# A nanobody against a bacterial HPr family protein

The surface covered by this nanobody, on a bacterial HPr family phosphocarrier protein, consists of one helix, the end of another and the adjoining loops. Charged side chains surround its small hydrophobic patch.

Target sequence: MEHITESVLIQNKFGLHARAASVFVHTAARFSSEIKIGRNGDNDFVNGKSILGVLCMAVSPGNKIIIRAIGKDARVAMDALIELVNNKFGEEE

Starting binder sequence: QVQLVESGGGLVQAGGSLRLSCAASGFISSDAPSAWYRQAPGKEREWVAAIYPILDSTKYADSVKGRFTISRDNAKNTVYLQMNSLKPEDTAVYYCYVGDGSGYWGQGTQVTVSA

The two are predicted to dock like this:
Amino acid sequence: MEHITESVLIQNKFGLHARAASVFVHTAARFSSEIKIGRNGDNDFVNGKSILGVLCMAVSPGNKIIIRAIGKDARVAMDALIELVNNKFGEEE
Amino acid sequence: QVQLVESGGGLVQAGGSLRLSCAASGFISSDAPSAWYRQAPGKEREWVAAIYPILDSTKYADSVKGRFTISRDNAKNTVYLQMNSLKPEDTAVYYCYVGDGSGYWGQGTQVTVSA
Repeated sequence: MEHITESVLIQNKFGLHARAASVFVHTAARFSSEIKIGRNGDNDFVNGKSILGVLCMAVSPGNKIIIRAIGKDARVAMDALIELVNNKFGEEE
Repeated sequence: QVQLVESGGGLVQAGGSLRLSCAASGFISSDAPSAWYRQAPGKEREWVAAIYPILDSTKYADSVKGRFTISRDNAKNTVYLQMNSLKPEDTAVYYCYVGDGSGYWGQGTQVTVSA
């Protein structure tokens, strides 16, 4: 059982909204680990596999999120999610 | 149901090479992420390598970078780990992982690297 926490900067034009949130949730759902995300400096974390939860965070570009992954595949899950964010969720801007 | 079966493990001298295979029995999406983990006696299971088809990327633990290569043959429904320049510290049971919703793990294959 792995327990991993990482911080990553949201850099795409519209932030963690709509398509970006959907792609994040779909990616997270590939893994059996529990995925939680929160805003940097915030104590409240939401289910990273819940589209409503992720949308409610309303994270704007230029802000960091904290991702927690807990489970047997947590490292693989975390690396995929970090790369997705760093690749701007497949958006050109 | 999907079952993953690893093969290709064995005993090899330091500096040698092995190729591990992980065959899936059942449907696995061509976009499913795959990985290899290993566990040495008395130690925690550690991640070794991953392949992310949607992201068109591969990732490696620092301890194996440059020596190991993960690859995937969708036609054969098989994930591979090419292990070169093997060291005694690579001795472990190697487990295949495929992340297709619920996460599938193989039974493991033993790799032993003698000095």

Numbering is sequential along each chain, without an antibody scheme. The target's F31, V76 and A80 form the patch, with R30, D73, D79 and E83 around it. The binder's CDR1 and CDR3 loops meet the R30 side, while CDR2 and part of the framework lie along the helix carrying V76 and E83.

All structures and binding changes here are computed, not measured. Each step mutates the best binder so far, called the reference, and is compared with it.

## Step 1: D to A at position 100, S to R at position 102

In the computational screen, D to A at position 100 with S to R at position 102 is predicted to weaken binding greatly. These CDR3 residues originally graze the target's R30 and S32, respectively, and the variant cannot be placed reliably. Removing an acid and adding a base near an arginine may be unfavorable, but neither mutation is isolated.

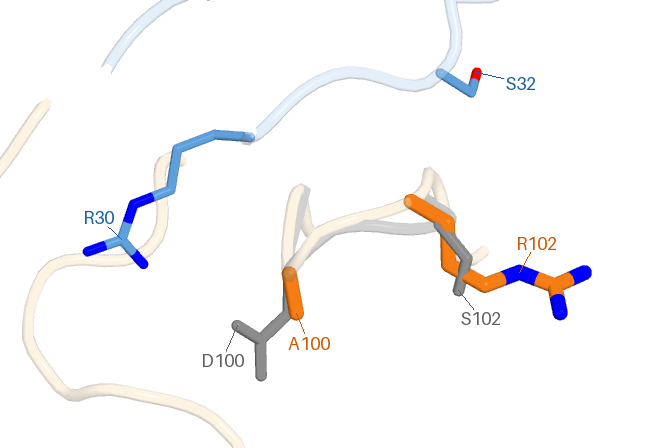
D to A at position 100 and S to R at position 102 appear near target R30 and S32, with old side chains gray, new ones orange and target residues blue. Each close-up shows one of several predicted models, with close polar atoms joined by dashes; the text goes by what most predictions agree on, which may be fewer bonds.

## Step 2: G to P at position 103

With G to P at position 103, predicted binding deteriorates sharply. This CDR3 glycine has no lasting contact with the target, yet the variant finds no convincing position. Contacts do not explain the result, although proline's rigid backbone could reshape the loop. The starting binder remains the reference.

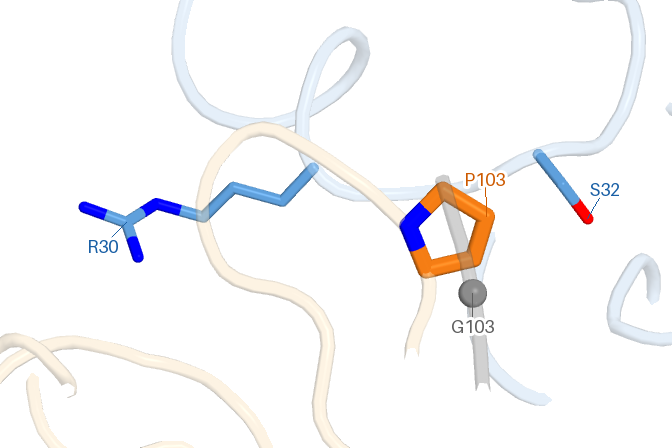
G to P at position 103 is shown with target R30 and S32.

## Step 3: L to Y at position 55, G to P at position 103

The pairing of L to Y at position 55 with G to P at position 103 is predicted to favor binding. In CDR2, leucine lies against the target's A80, E83 and L84, whereas tyrosine covers E83, L84 and N87, farther along the helix. The proline now rests on target S32, and the binder's K59 and Y97 gain contacts with D79 and V76, respectively.

Only the tyrosine distinguishes this variant from step 2, so it accounts for the recovery, perhaps by laying a broad ring on the helix. Whether proline also helps is unknown. Both mutations enter the reference.

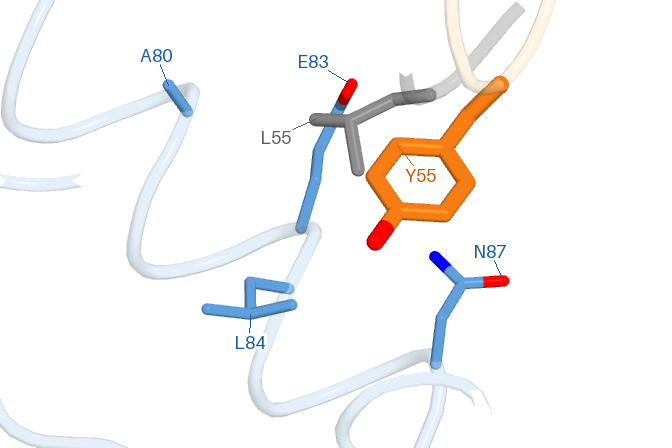
L to Y at position 55 is shown with target A80, E83, L84 and N87.

## Step 4: Y to T at position 55, D to S at position 100

When the binder takes Y to T at position 55 and D to S at position 100, its predicted affinity falls steeply. In the reference, Y55 covers the target helix and D100 now forms a salt bridge with target R30. The variant has no dependable docking arrangement. Threonine lacks the reach and serine the charge, so either could be responsible.

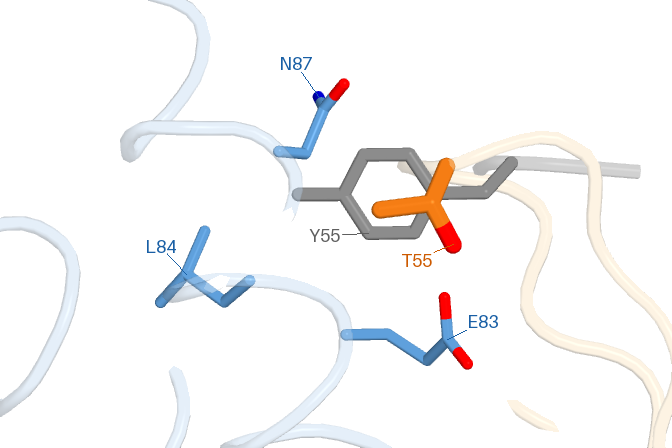
Y to T at position 55 is shown with target E83, L84 and N87.

## Step 5: Y to F at position 52, Y to N at position 55

Relative to the reference, Y to F at position 52 with Y to N at position 55 greatly reduces predicted binding. The binder's Y52 lies over target V76, D79 and A80 and hydrogen-bonds to the V76 backbone. Phenylalanine lacks the hydroxyl suited to that bond, and asparagine offers less surface than Y55. No reliable complex emerges, and the effects cannot be separated.

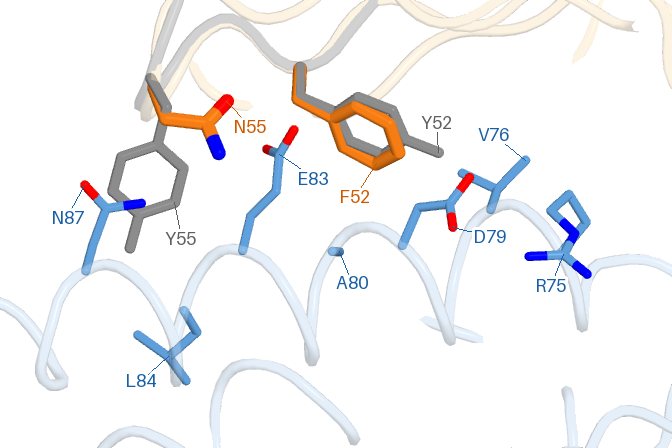
Y to F at position 52 and Y to N at position 55 are laid onto the reference pose, near target V76, D79, A80, E83, L84 and N87.

## Step 6: P to V at position 33, Y to H at position 55

The binder carrying P to V at position 33 and Y to H at position 55 is expected to bind far more weakly than the reference. P33, in CDR1, normally sits against target F31, but this variant's placement is uncertain. Valine loosens the backbone, while histidine is smaller and more polar than tyrosine. Either might matter.

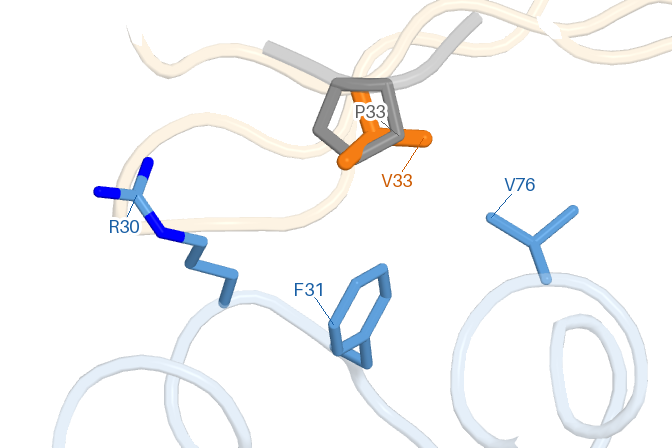
P to V at position 33 is shown with target R30, F31 and V76.

## Step 7: G to A at position 99

In the screen, G to A at position 99 is predicted to strengthen binding. This CDR3 glycine only brushes target R30, whereas alanine makes a backbone hydrogen bond to it and touches F31. A methyl group against an aromatic ring plausibly fills a small gap, and this variant does better despite losing the salt bridge from binder D100 to R30. The alanine is kept.

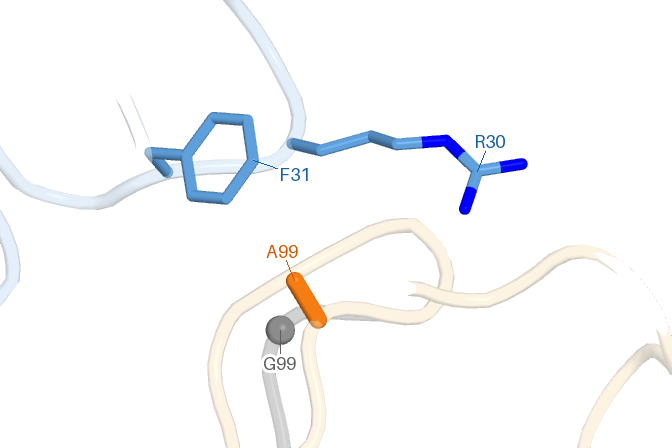
G to A at position 99 is shown with target R30 and F31.

## Step 8: G to D at position 101

With G to D at position 101, predicted binding improves greatly. The glycine skims the target's A29 and R30, and the aspartate skims only A29, so its own contacts explain little. Its CDR3 neighbors engage more closely: A99 now presses against R30, while D100 regains its salt bridge and adds a backbone hydrogen bond to that arginine. Aspartate may settle the loop or add helpful negative charge. This variant becomes the reference.

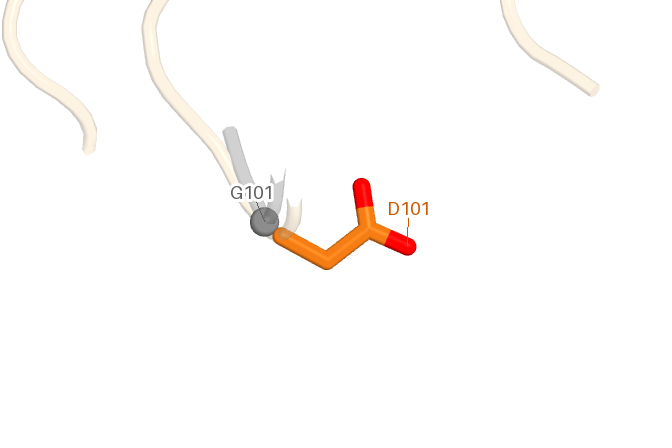
G to D at position 101 is shown, with no target residue close enough to draw.

## Step 9: Y to V at position 52

The mutation Y to V at position 52 is predicted to be highly unfavorable for binding, and it leaves no credible docked model. Valine probably can neither span the target's V76, D79 and A80 nor replace the hydrogen bond to the V76 backbone. This single mutation shows that the tyrosine matters in the model, without separating ring from hydroxyl.

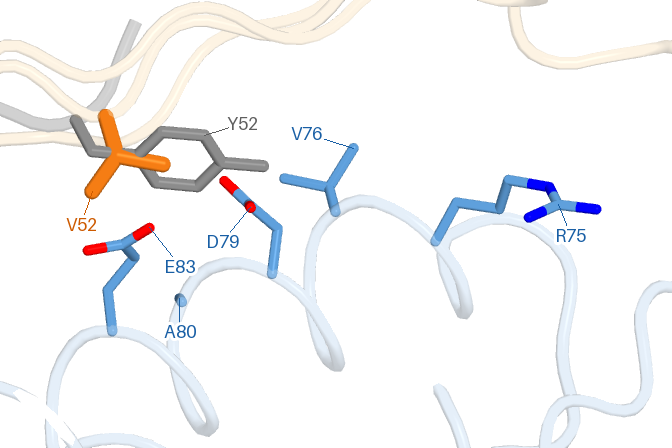
Y to V at position 52 is shown with target R75, V76, D79, A80 and E83.

## Step 10: S to M at position 34

When the binder takes S to M at position 34, its predicted affinity holds about steady. Neither side chain at this CDR1 position consistently meets the target. The binder's D31 gains a backbone hydrogen bond to R30, while P33 loses its contact with F31 and D100 its salt bridge. These shifts may offset one another, and serine stays.

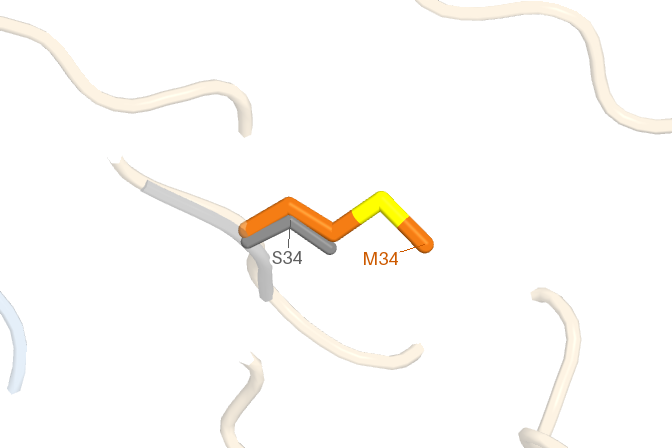
S to M at position 34 is shown, with no target residue near enough to draw.

## Step 11: P to W at position 33

Compared with the reference, P to W at position 33 greatly reduces predicted binding. Tryptophan keeps proline's contacts with target R30 and F31 and extends to V76 and A80. However, the binder's Y52 loses its hold on those same residues, including its hydrogen bond. The bulky ring appears to crowd it out, and gains elsewhere, such as a salt bridge from binder K59 to target D79, do not compensate.

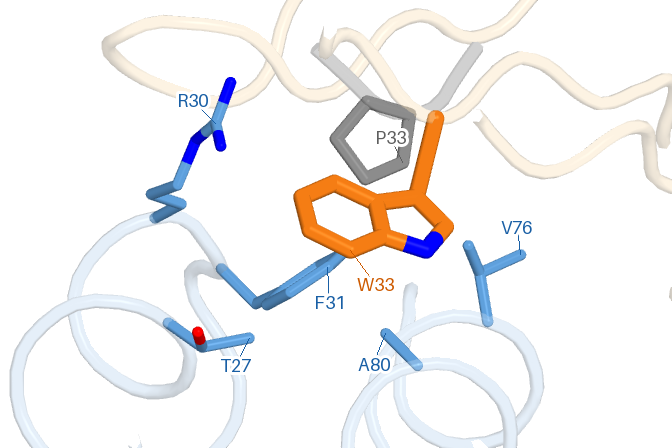
P to W at position 33 is shown with target T27, R30, F31, V76 and A80.

## Step 12: I to L at position 54, S to R at position 102

The binder carrying I to L at position 54 and S to R at position 102 is expected to bind more strongly than the reference. In CDR2, leucine gives up isoleucine's faint contact with target R30, while arginine at 102 grazes R30 much as serine does. The binder's D31 gains a backbone hydrogen bond to R30, and Y97 trades V76 for F31.

Any benefit seems indirect and cannot be assigned to either mutation, so both are carried forward. Arginine's acceptance here casts suspicion on the loss of D100 in step 1, although the surrounding loop has since changed.

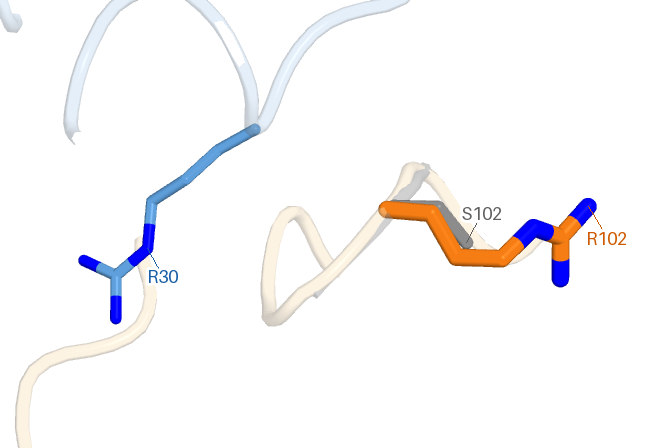
S to R at position 102 is shown with target R30.

## Step 13: P to G at position 33, D to S at position 101

In the screen, P to G at position 33 with D to S at position 101 is predicted to weaken binding greatly. Glycine gives up proline's contacts with target R30 and F31, while serine, like aspartate, hardly reaches A29. Binder Y52 gains a hydrogen bond to D79, but Y97 leaves F31, D100 loses its backbone bond to R30, and Y55 loses a bond it makes in the reference to the G90 backbone. Either mutation could loosen the interface.

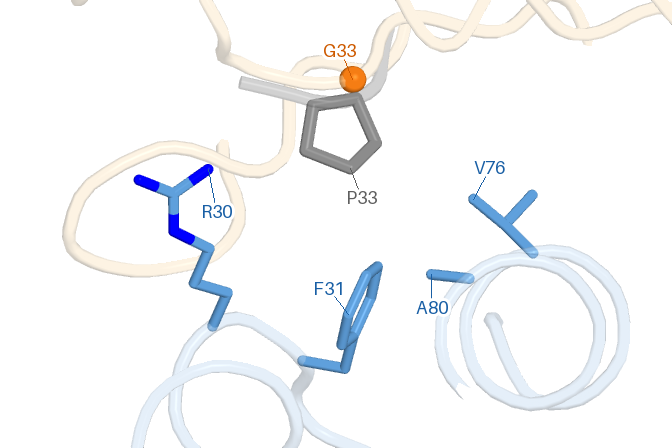
P to G at position 33 is shown with target R30, F31, V76 and A80.

## Step 14: R to K at position 102

With R to K at position 102, predicted binding persists essentially unchanged. Both side chains are long and positive, and both only brush target R30. Arginine's particular hydrogen-bonding geometry thus seems unnecessary, though the reference retains it.

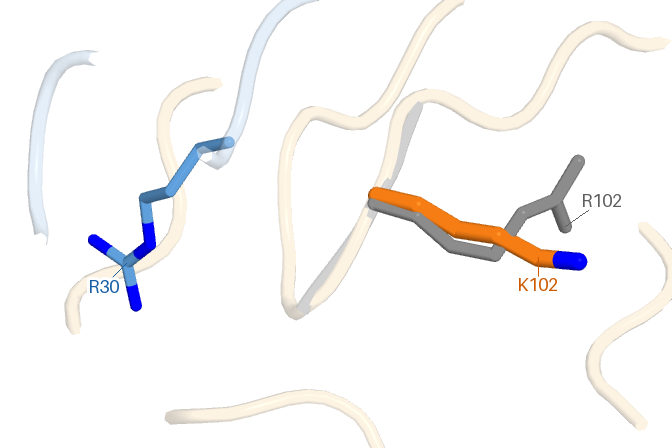
R to K at position 102 is shown with target R30.

## Step 15: Y to E at position 55

The mutation Y to E at position 55 is predicted to be strongly unfavorable for binding. Tyrosine rests against target E83 and N87 and hydrogen-bonds to the G90 backbone, whereas the glutamate variant cannot be docked with any certainty. Besides removing the ring, it would bring an acid beside E83, where repulsion is likely.

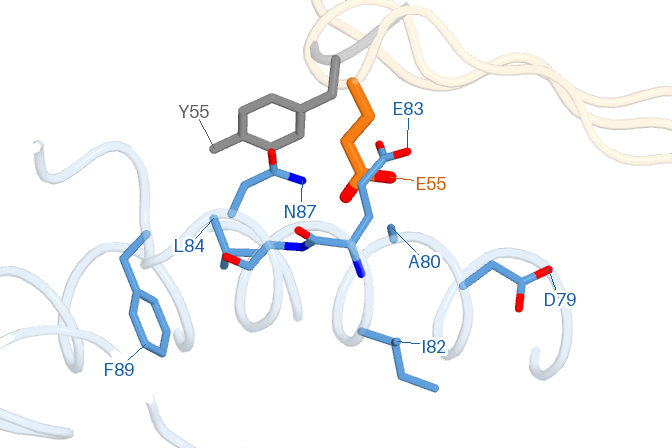
Y to E at position 55 is laid onto the reference pose, near target D79, E83, L84, N87 and F89.

## Step 16: Y to Q at position 55, D to N at position 100

When the binder takes Y to Q at position 55 and D to N at position 100, its predicted affinity falls. Glutamine still contacts target E83 and N87 but misses the G90 bond. Asparagine keeps the backbone bond to R30 but cannot form the salt bridge. Binder D31 also loses its backbone bond to R30, while K59 gains a salt bridge with E83.

The loss is milder than with glutamate at 55, consistent with repulsion in step 15, but it cannot be divided between the mutations. Neither is kept.

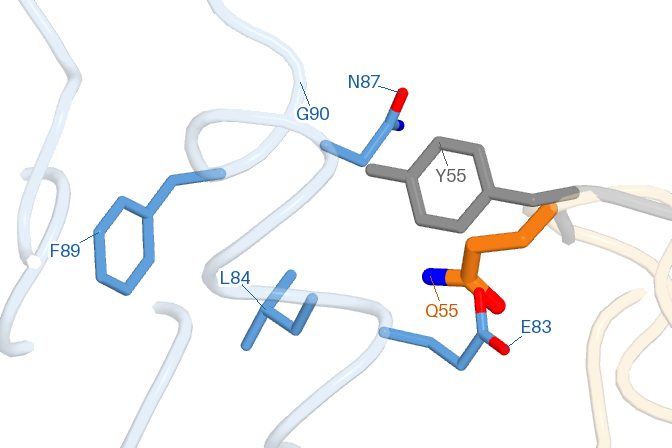
Y to Q at position 55 is shown with target E83, L84, N87, F89 and G90.

## The resulting binder

The best design is that of step 12, predicted to bind far better than the start, with a confidently modelled interface. It carries L54, Y55, A99, D101, R102 and P103.

Final binder sequence: QVQLVESGGGLVQAGGSLRLSCAASGFISSDAPSAWYRQAPGKEREWVAAIYPLYDSTKYADSVKGRFTISRDNAKNTVYLQMNSLKPEDTAVYYCYVADDRPYWGQGTQVTVSA

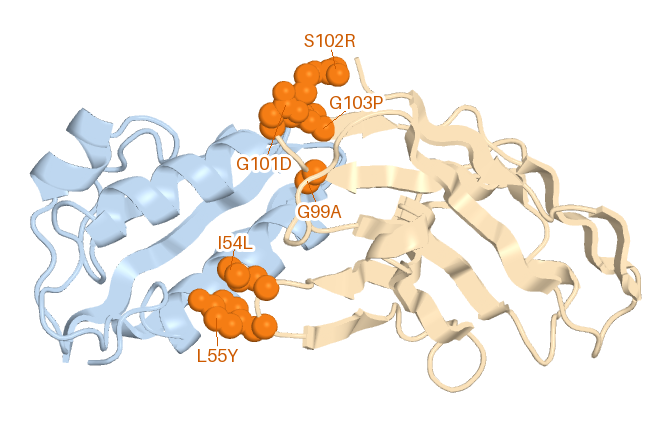
The whole final complex shows the target in pale blue and the binder in pale orange, with side chains that differ from the start as orange spheres.

## What this target wants from a binder

Along the target's V76 to N87 stretch, the predictions favor tyrosines at binder positions 52 and 55, each pairing a broad ring with a hydrogen bond to the target backbone. Binder Y37, W47, S57 and K59 support them by meeting V76, R75, E83 and D79, respectively, though these positions are untested.

Around target F31, the predictions favor compact nonpolar residues: proline at 33 and alanine at 99. Binder Y97 and P103 also lie there, with Y97 hydrogen-bonding to D73, although proline at 103 is accepted only in designs that also replace L55. Target R30 is met by backbone hydrogen bonds and salt bridges from binder D31 and D100. Aspartate is favored at 101 despite little direct contact, while 102 accepts arginine or lysine and 34 tolerates methionine.

The predictions argue against a small side chain at 52, an acid at 55 and bulk at 33 that displaces Y52. Additional contacts count for little when they come at the expense of that tyrosine.